# Binding the strands and short helix face of a LytTR family protein

The surface this binder covers is largely nonpolar, made of strands near the start of the target chain and a neighboring loop and helix. The target is a LytTR family DNA-binding domain-containing protein from Cohnella, possibly just one domain of it.

Target sequence: MLLGLVNDQGQCRLLDVKEIVYMQTDGAGDLTIYSYDEKFRTISSAQDFAEYLREVDFVRTDRGTLVNMRRVETYDPAHNVLRLRTKEGEVLVPAARNRRRVLREYFWDKQV

Starting binder, a 64-residue minibinder: SEEEREEVEKILSRAMNAVSRSDSKEEKERLVKEAFEKVKKILGEEETEDIFLFFPINIRLRRQ

Co-folded model of the target and the binder:
Amino acid sequence: MLLGLVNDQGQCRLLDVKEIVYMQTDGAGDLTIYSYDEKFRTISSAQDFAEYLREVDFVRTDRGTLVNMRRVETYDPAHNVLRLRTKEGEVLVPAARNRRRVLREYFWDKQV
Amino acid sequence: SEEEREEVEKILSRAMNAVSRSDSKEEKERLVKEAFEKVKKILGEEETEDIFLFFPINIRLRRQ
């Protein structure tokens, strides 16, 4: 599944949704999509992406954040924090309290 | 393929630039449709619909 997006250099790129690590709104309310090594800006909302990606392993961890669960390195259930990785390093994403059950169930199902 | 992806990326870039230079909503809509048809010939309808769903060219068609 390929998306047509504009990166932070202004270049038009095709991005496979599997390459997305996470997406997050900034203080101005603009959504940024992060792959391992690129950033893409969009005026589309986190809700629009959440609906479109519902059948893919994306979880809305709070109102302004979507995480590709297949790109999570670790989940800390005690602090409800997801650890992700980009080329710039580790990214720690806290999840809202009402998302704890979804995250626990996801990582519970990945255990033996 | 990678060659097809690069060609599609060029089509999108040209369309975005052409839309940004256009002064009329009618011309912008024609440019978007033209780009859509070009991409569809390369990748097929379903993938093209996904590509254009969040591509910002559609937003530039709104009244400003």
């Amino acid at each position: 599944m390929l998306l047509g997006l504009v990166n932070d250099q202004g270049q038009c790129r095709l991005l496979d949704v599997k390459e997305i690590v996470y997406m997050q709104t900034d203080g101005a309310g603009d959504l940024t999509i992060y792959s391992y090594d690129e950033k893409f800006r969009t005026i589309s909302s986190a809700q629009d992406f959440a609906e479109y990606l519902r059948e893919v392993d994306f979880v809305r961890t709070d109102r302004g954040t979507l995480v590709n669960m297949r790109r999570v390195e670790t989940y800390d259930p005690a602090h409800n924090v997801l650890r992700l990785r980009t080329k710039e390093g580790e990214v720690l994403v806290p999840a809202a309290r009402n998302r704890r059950r979804v995250l626990r169930e996801y990582f519970w199902d990945k255990q033996v | 393929s990678e060659e097809e992806r690069e060609e599609v990326e060029k089509i999108l870039s040209r369309a975005m630039n052409a839309v940004s230079r256009s002064d009329s909503k009618e011309e912008k809509e024609r440019l978007v449709k033209e780009a859509f048809e070009k991409v569809k010939k390369i990748l097929g309808e379903e993938e093209t619909e996904d590509i254009f769903l969040f591509f910002p060219i559609n937003i530039r068609l709104r009244r400003q």

All structures and binding effects here are computed, not measured. Each step mutates the binder and is compared with the working design, the best one so far. Mutations come in groups, so explanations are inferences.

## Along the binder's first helix

Q: Step 1 changes Arg5 to Lys, Glu9 to Ala and Glu47 to Asp. Arg5 and Glu9 hydrogen-bond to the backbone of target Leu14, Glu9 forms a salt bridge with target Arg13, and Glu47 grazes target Leu2. What happens?

A: The variant scores far below the start. Lys5 still rests on target Leu14, but Ala9 only brushes target Cys12 and Asp47 loses contact. The missing polar bonds probably matter.

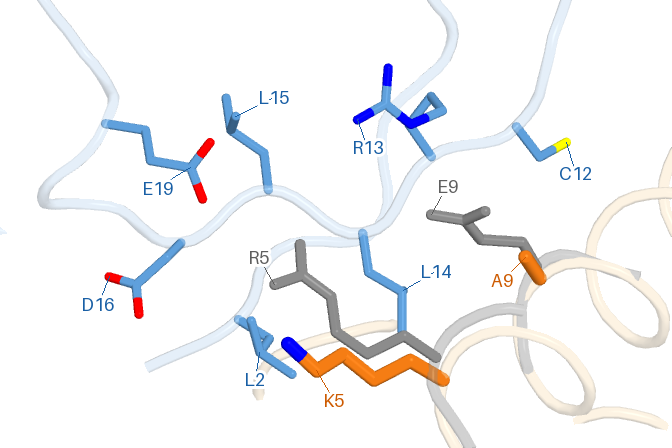
Arg5 to Lys and Glu9 to Ala near target Arg13 and Leu14, with old side chains gray, new ones orange and target residues blue. In every panel, a dashed line is a polar contact in that particular model; the text follows the consensus of the predictions, so the two can differ.

Q: Step 2 changes Arg5 to Ser, Met16 to Gln and Glu47 to Val. Met16 lies against target Val6 and Cys12. How does this compare?

A: It is expected to help, and becomes the working design. Ser5 and Val47 barely reach the target, Gln16 keeps the Cys12 contact, and binder Arg63 gains a hydrogen bond to the backbone of target Ile43. The source of the gain is unclear, but Arg5's bond appears dispensable, pointing to Glu9 as the costlier loss in step 1.

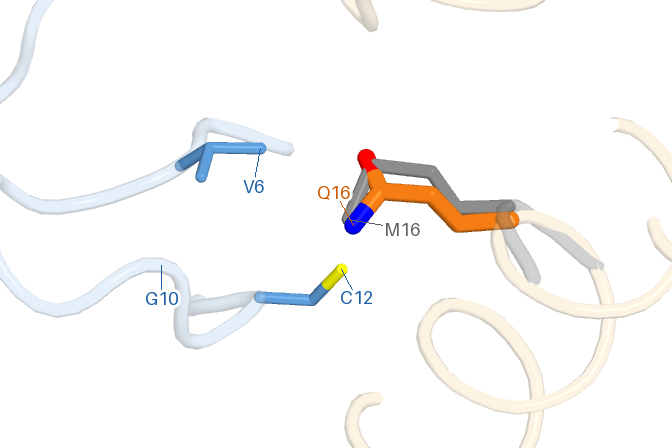
Met16 to Gln beside target Val6, Gly10 and Cys12.

## The target's aromatic patch and its surroundings

Q: Step 3 changes Glu45 to Leu, Phe54 to Ile and Ile59 to Val. Glu45 has no steady partner, loop residue Phe54 nestles among target Leu3, Ser44, Asp48, Phe49 and Tyr52, and Ile59 meets target Ile43. What follows?

A: This is expected to hurt badly, and no reliable complex emerges. A branched isoleucine may fill the patch less well than a flat ring.

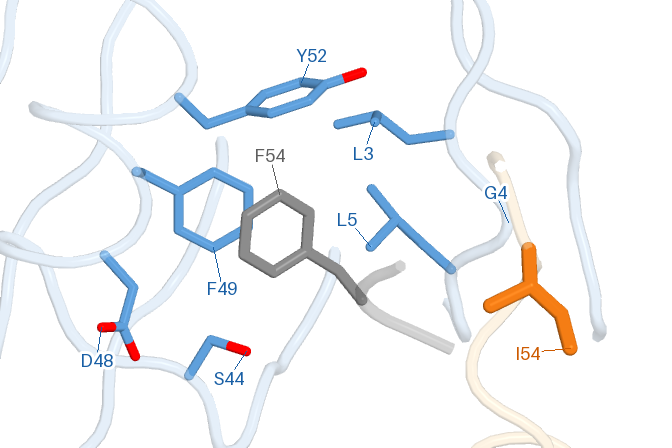
Phe54 to Ile, overlaid on the working design's pose near target Leu3, Phe49 and Tyr52.

Q: Step 4 changes Glu9 to Ser, Asp50 to Ser and Arg63 to Asn. Their hydrogen bonds go to target Leu14, Tyr52 and Ile43, respectively. How do smaller polar residues fare?

A: They score below the working design. Ser9 bonds to the backbone of target Cys12, Ser50 bonds to target Leu2 and Tyr52, and Asn63 loses contact. The new bonds may not repay the lost salt bridge.

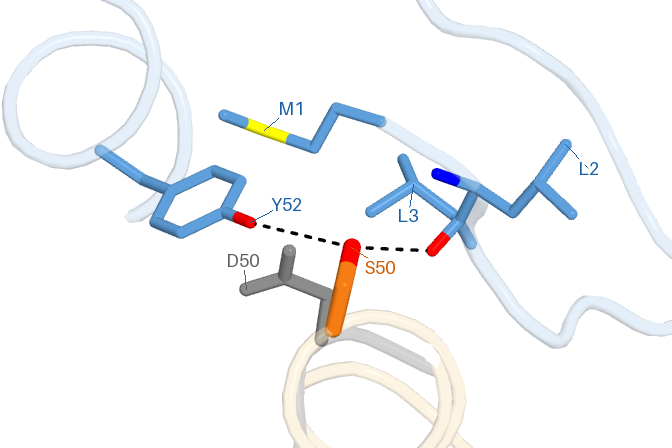
Asp50 to Ser beside target Met1, Leu2 and Tyr52.

Q: Step 5 changes Glu9 to Leu, Leu12 to Ile and Phe55 to Tyr. All three originals touch target Cys12, and Phe55 also covers target Gly4. What is the result?

A: The score falls far below the working design's, with the binder's placement uncertain. Leucine cannot make Glu9's polar bonds, and tyrosine's hydroxyl may crowd the strand.

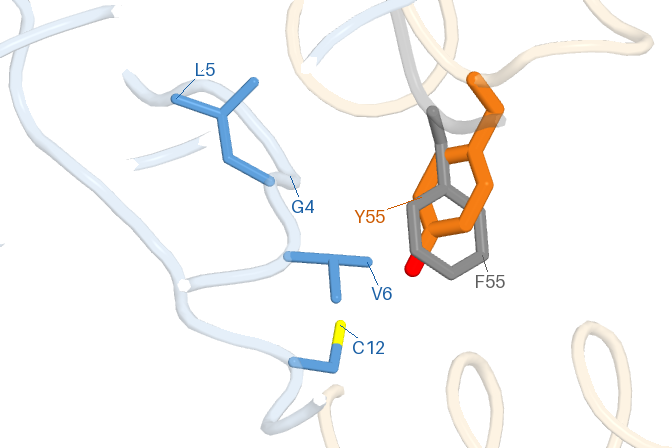
Phe55 to Tyr near target Gly4, Val6 and Cys12.

Q: Step 6 changes Glu9 to Asp, Asp50 to Glu and Phe54 to Tyr. Glu9 pairs with target Arg13, while the other two meet target Tyr52. How do close chemical relatives do?

A: They are expected to hurt greatly, leaving no trustworthy binding arrangement. Charge and aromaticity survive, so reach or the added hydroxyl may be responsible.

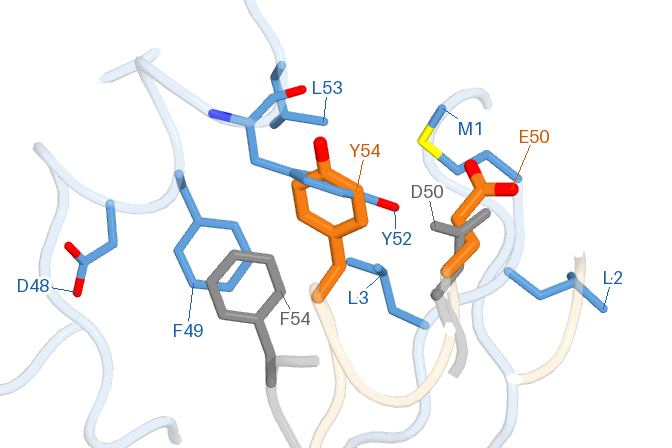
Phe54 to Tyr and Asp50 to Glu, overlaid on the working design's pose near target Met1, Phe49 and Tyr52.

Q: Step 7 changes Ser13 to Ala, Phe54 to Ile and Arg60 to Met. Phe54 fills the aromatic patch, while Ser13 and Arg60 skim target Cys12 and Ile43. Where does this land?

A: It scores below the working design. Ile54 touches target Leu5, Phe49 and Tyr52. Binder Ile57 and Asn58 gain contacts, Pro56 and Ile59 lose theirs, and Asp50 loses its hydrogen bond. The segment seems to shift around the smaller side chain.

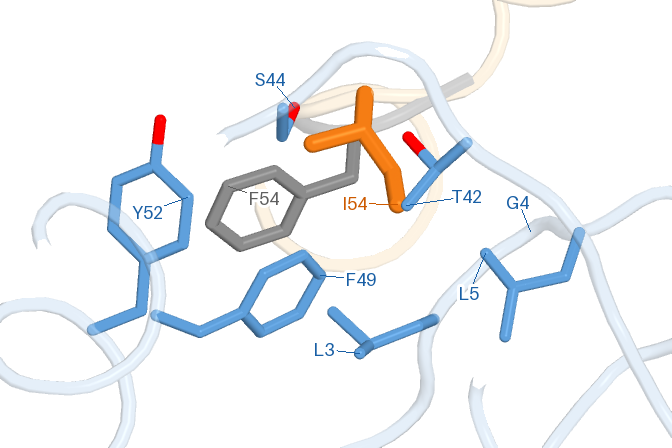
Phe54 to Ile among target Leu3, Leu5, Phe49 and Tyr52.

## The target's strands and loop

Q: Step 8 changes Glu9 to Asp, Ile59 to Val and Arg63 to Tyr. Glu9 holds target Arg13 and Leu14, and the others contact target Ile43. What happens?

A: A large loss in binding is predicted. Val59 and Tyr63 both rest on target Ile43, and binder Gln16 gains a bond to target Gly10. Asp9 keeps the backbone bond but not the salt bridge, probably because it is too short.

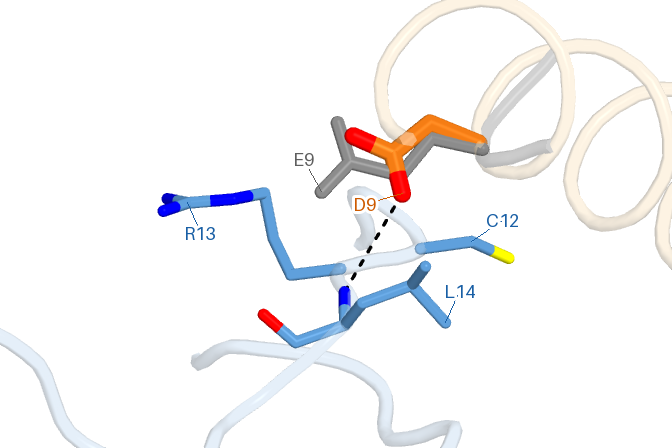
Glu9 to Asp beside target Cys12, Arg13 and Leu14.

Q: Step 9 changes Leu12 to Tyr, Val47 to Ile and Phe55 to Leu. Leu12 and Phe55 share target Cys12, and Val47 grazes target Leu2. What does moving the aromatic ring do?

A: The variant scores far below the working design and finds no dependable placement. Tyr12 may be too bulky, or Leu55 may cover the strand poorly.

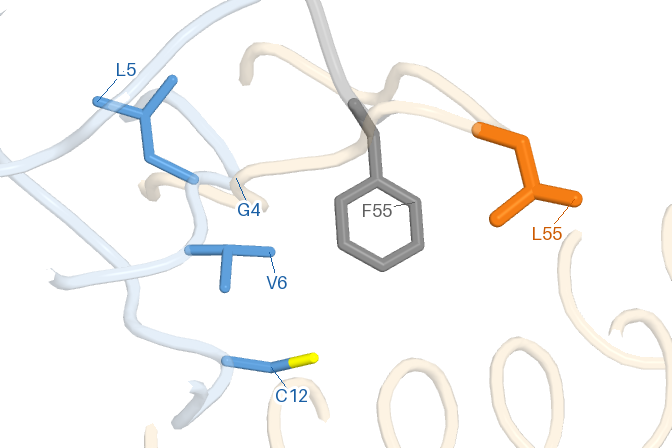
Phe55 to Leu, overlaid on the working design's pose near target Gly4, Val6 and Cys12.

## Around target Tyr52

Q: Step 10 changes Leu53 to Phe, Phe54 to Lys and Arg63 to Glu. The first two lean on target Tyr52, and Arg63 bonds to target Ile43. How does this fare?

A: It is expected to hurt severely, and the model cannot settle on a complex. Putting lysine's charge into a mostly nonpolar patch is a plausible cause.

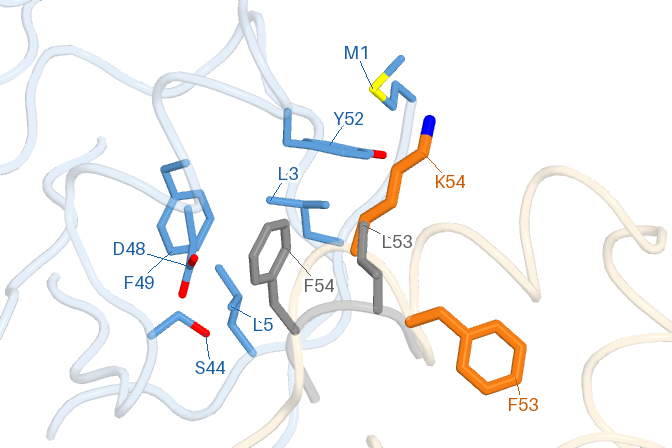
Phe54 to Lys and Leu53 to Phe, overlaid on the working design's pose near target Phe49 and Tyr52.

Q: Step 11 changes Gln16 to Arg, Glu29 to Lys and Leu53 to Pro. Gln16 touches target Cys12, Glu29 has no steady target contact, and Leu53 meets target Tyr52. What follows?

A: It scores far below the working design, without a convincing bound structure. Proline may distort the binder's third helix just before Phe54.

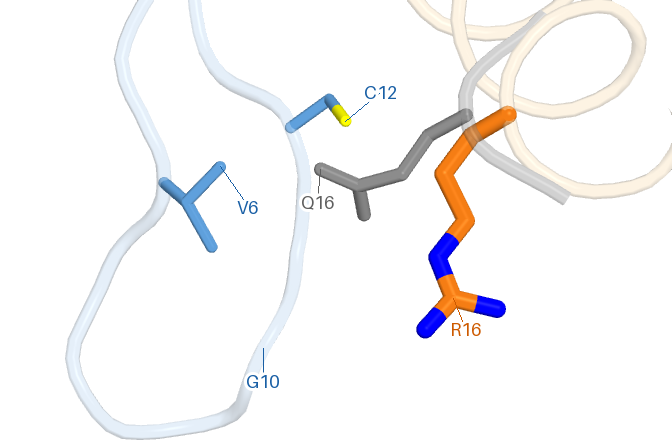
Gln16 to Arg, overlaid on the working design's pose near target Val6, Gly10 and Cys12.

Q: Step 12 changes Asp50 to Pro, Phe54 to Ile and Arg63 to Asn. Asp50 and Phe54 both engage target Tyr52, and Arg63 reaches target Ile43. What is the effect?

A: Predicted binding suffers greatly, and the docking is uncertain. Proline cannot supply Asp50's side-chain hydrogen bond, which may compound the loss of the ring.

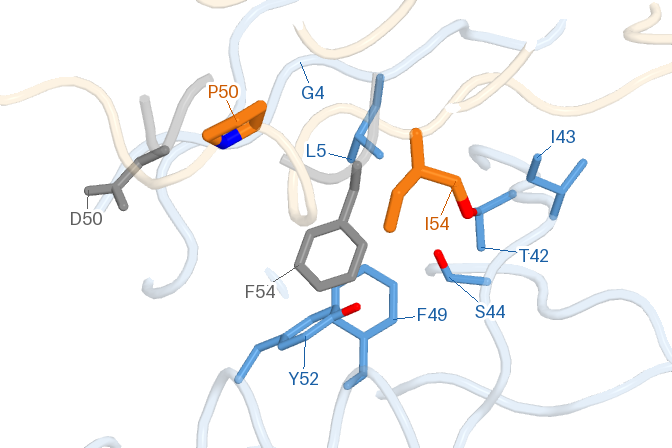
Phe54 to Ile and Asp50 to Pro near target Ser44, Phe49 and Tyr52.

Q: Step 13 changes Ile51 to Val, Phe54 to Ser and Phe55 to Tyr. Ile51 makes backbone hydrogen bonds with target Leu2 and Gly4, while the rings cover the patch and strand. How does it compare?

A: It scores far below the working design. Val51 preserves Ile51's contacts, and Ser54 and Tyr55 bond to the backbone of target Gly4. However, much of the rings' packing vanishes, as does Asp50's hydrogen bond. Extra backbone bonds seem a poor substitute.

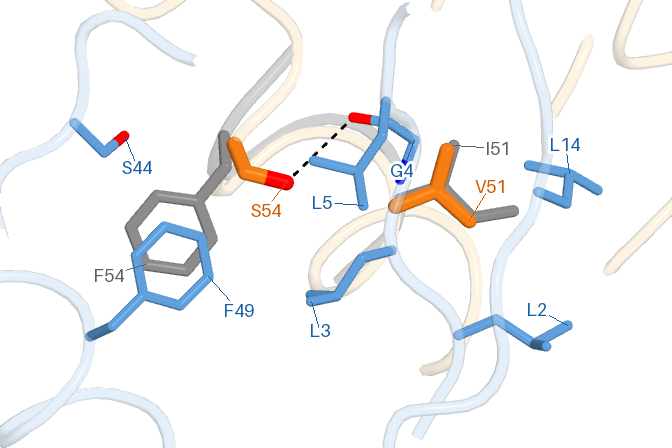
Phe54 to Ser and Ile51 to Val near target Leu2, Gly4 and Phe49.

Q: Step 14 changes Val8 to Tyr, Phe54 to Gln and Arg60 to His. Val8 rests on target Leu14, Phe54 occupies the patch, and Arg60 brushes target Ile43. What happens?

A: This is expected to hurt badly, with no credible pose. Glutamine is probably too polar for the patch, and Tyr8 may add crowding.

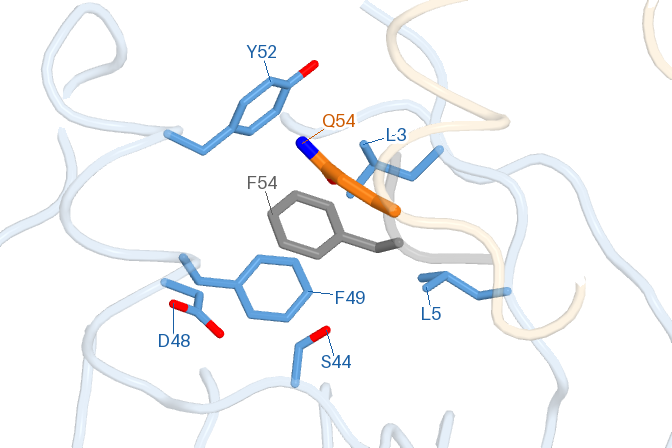
Phe54 to Gln, overlaid on the working design's pose near target Leu3, Phe49 and Tyr52.

Q: Step 15 changes Gln16 to Val, Phe54 to Met and Arg63 to Met. The originals contact target Cys12, the aromatic patch and Ile43, respectively. How do these nonpolar replacements do?

A: They score below the working design. Val16 barely reaches target Cys12, and Met63 lies on target Ile43. Met54 keeps target Leu3, Ser44 and Phe49 but misses Asp48 and Tyr52, and binder Asp50 loses its bond. Methionine seems only a partial stand-in for the ring.

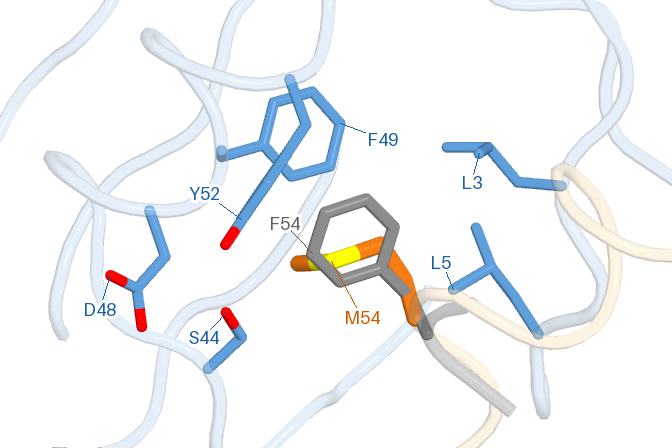
Phe54 to Met among target Leu3, Ser44, Phe49 and Tyr52.

## Around target Leu14 and the edges of the site

Q: Step 16 changes Ser5 to Thr, Glu9 to Asp and Gln16 to Tyr. The originals line the strand from target Cys12 to Leu14. What is the outcome?

A: The variant scores far below the working design. Thr5 packs against target Leu14 and Tyr16 against target Val6 and Cys12. Yet Asp9 again misses the salt bridge, and binder Ile59 and Arg63 release target Ile43. These losses apparently outweigh the added packing.

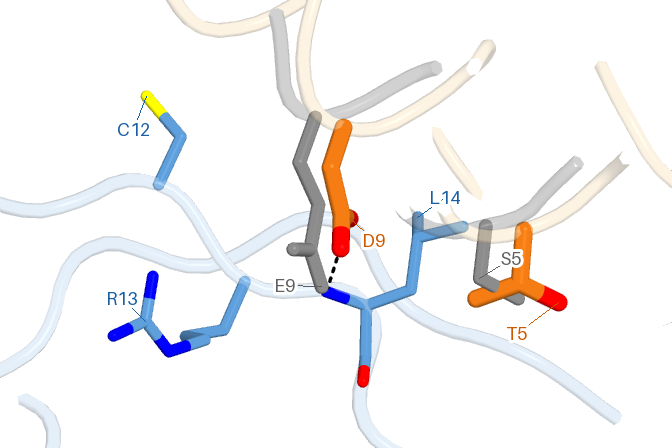
Glu9 to Asp and Ser5 to Thr beside target Arg13 and Leu14.

Q: Step 17 changes Ser5 to Ile, Glu9 to Val and Ser13 to Val. The serines skim target Leu14 and Cys12, flanking Glu9's polar bonds. What does a greasier helix face do?

A: It is expected to hurt greatly, and no clear binding mode appears. Valine cannot pair with target Arg13, and beta-branched residues may weaken the helix.

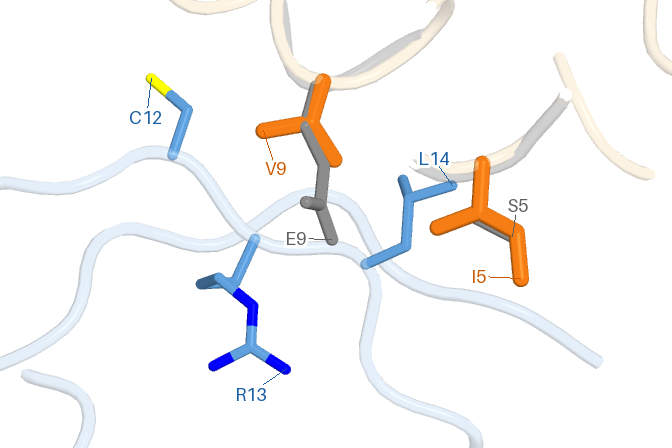
Glu9 to Val and Ser5 to Ile, overlaid on the working design's pose near target Arg13 and Leu14.

Q: Step 18 changes Leu43 to Phe, Val47 to Lys and Leu61 to Tyr. Neither leucine steadily touches the target, and Val47 grazes target Leu2. How does this fare?

A: It scores above the working design and replaces it. Phe43 lightly touches target Leu2 and Leu14, Lys47 still grazes Leu2, and Tyr61 makes no steady contact. Binder Arg63 loses its hydrogen bond. Phe43 may fill out the rim, but the contacts do not really explain the gain.

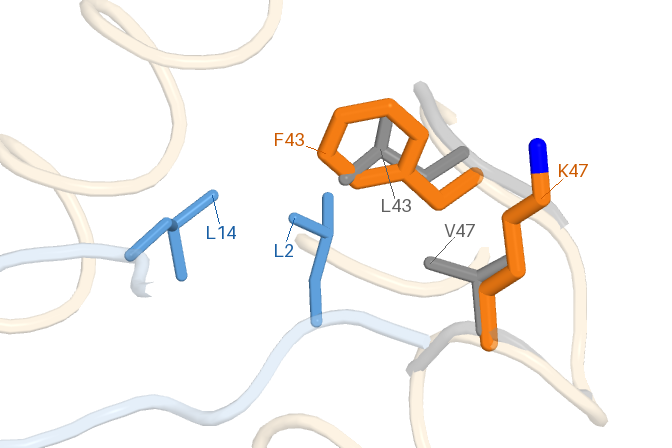
Leu43 to Phe and Val47 to Lys near target Leu2 and Leu14.

Q: Step 19 changes Asp50 to Asn, Phe54 to Ile and Arg62 to Tyr. Asp50 bonds to target Tyr52, Phe54 fills the patch, and Arg62 has no steady partner. What follows?

A: The result scores far below the new working design. Tyr62 bonds to target Asp30 and Thr42, but Asn50 loses the Tyr52 bond and Ile54 shifts toward target Leu5. Nearby contacts rearrange as in step 7, suggesting that Phe54 sets this segment's position.

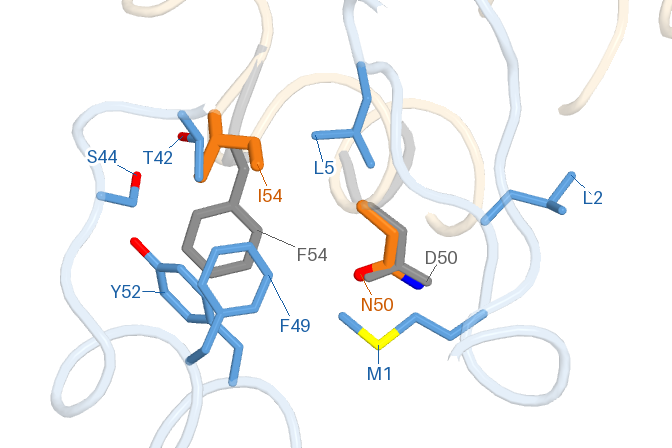
Phe54 to Ile and Asp50 to Asn near target Met1, Leu5, Phe49 and Tyr52.

## The whole interface

The best design comes from step 18 and scores far above the start, with a confidently predicted interface. It carries Arg5 to Ser and Met16 to Gln from step 2, plus Leu43 to Phe, Leu61 to Tyr and lysine in place of the original Glu47.

Final binder: SEEESEEVEKILSRAQNAVSRSDSKEEKERLVKEAFEKVKKIFGEEKTEDIFLFFPINIRYRRQ

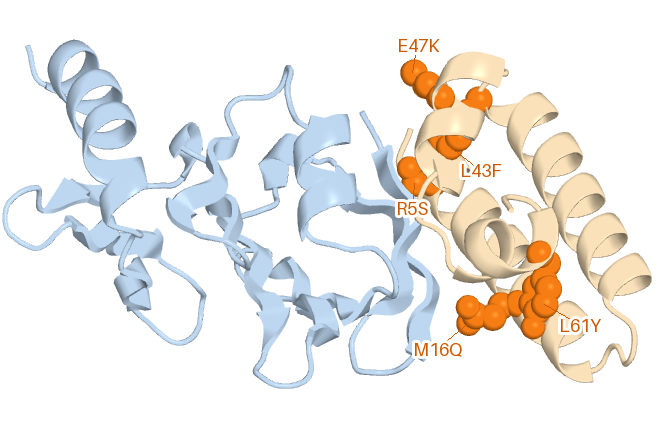
The final complex, with the target pale blue, the binder pale orange and side chains that differ from the start as orange spheres.

The predictions favor two main anchors on the binder: a glutamate at position 9, long enough to reach both target Arg13 and the Leu14 backbone, and a phenylalanine at position 54 against target Leu3, Phe49 and Tyr52. Every variant replacing either scores lower, though always with other mutations present.

Around these, the favored designs keep binder Ile51 paired with the backbone of target Leu2 and Gly4, Phe55 over target Gly4 and Cys12, and Asp50 bonded to target Tyr52. Nonpolar binder residues Val8, Leu12, Leu53, Pro56 and Ile59 complete the packing, while Arg5 and Arg63 need not keep their hydrogen bonds.

The predictions argue against shortening or neutralizing binder Glu9, swapping either ring at 54 or 55, placing proline in the third helix, and trading these central contacts for new ones at the rim.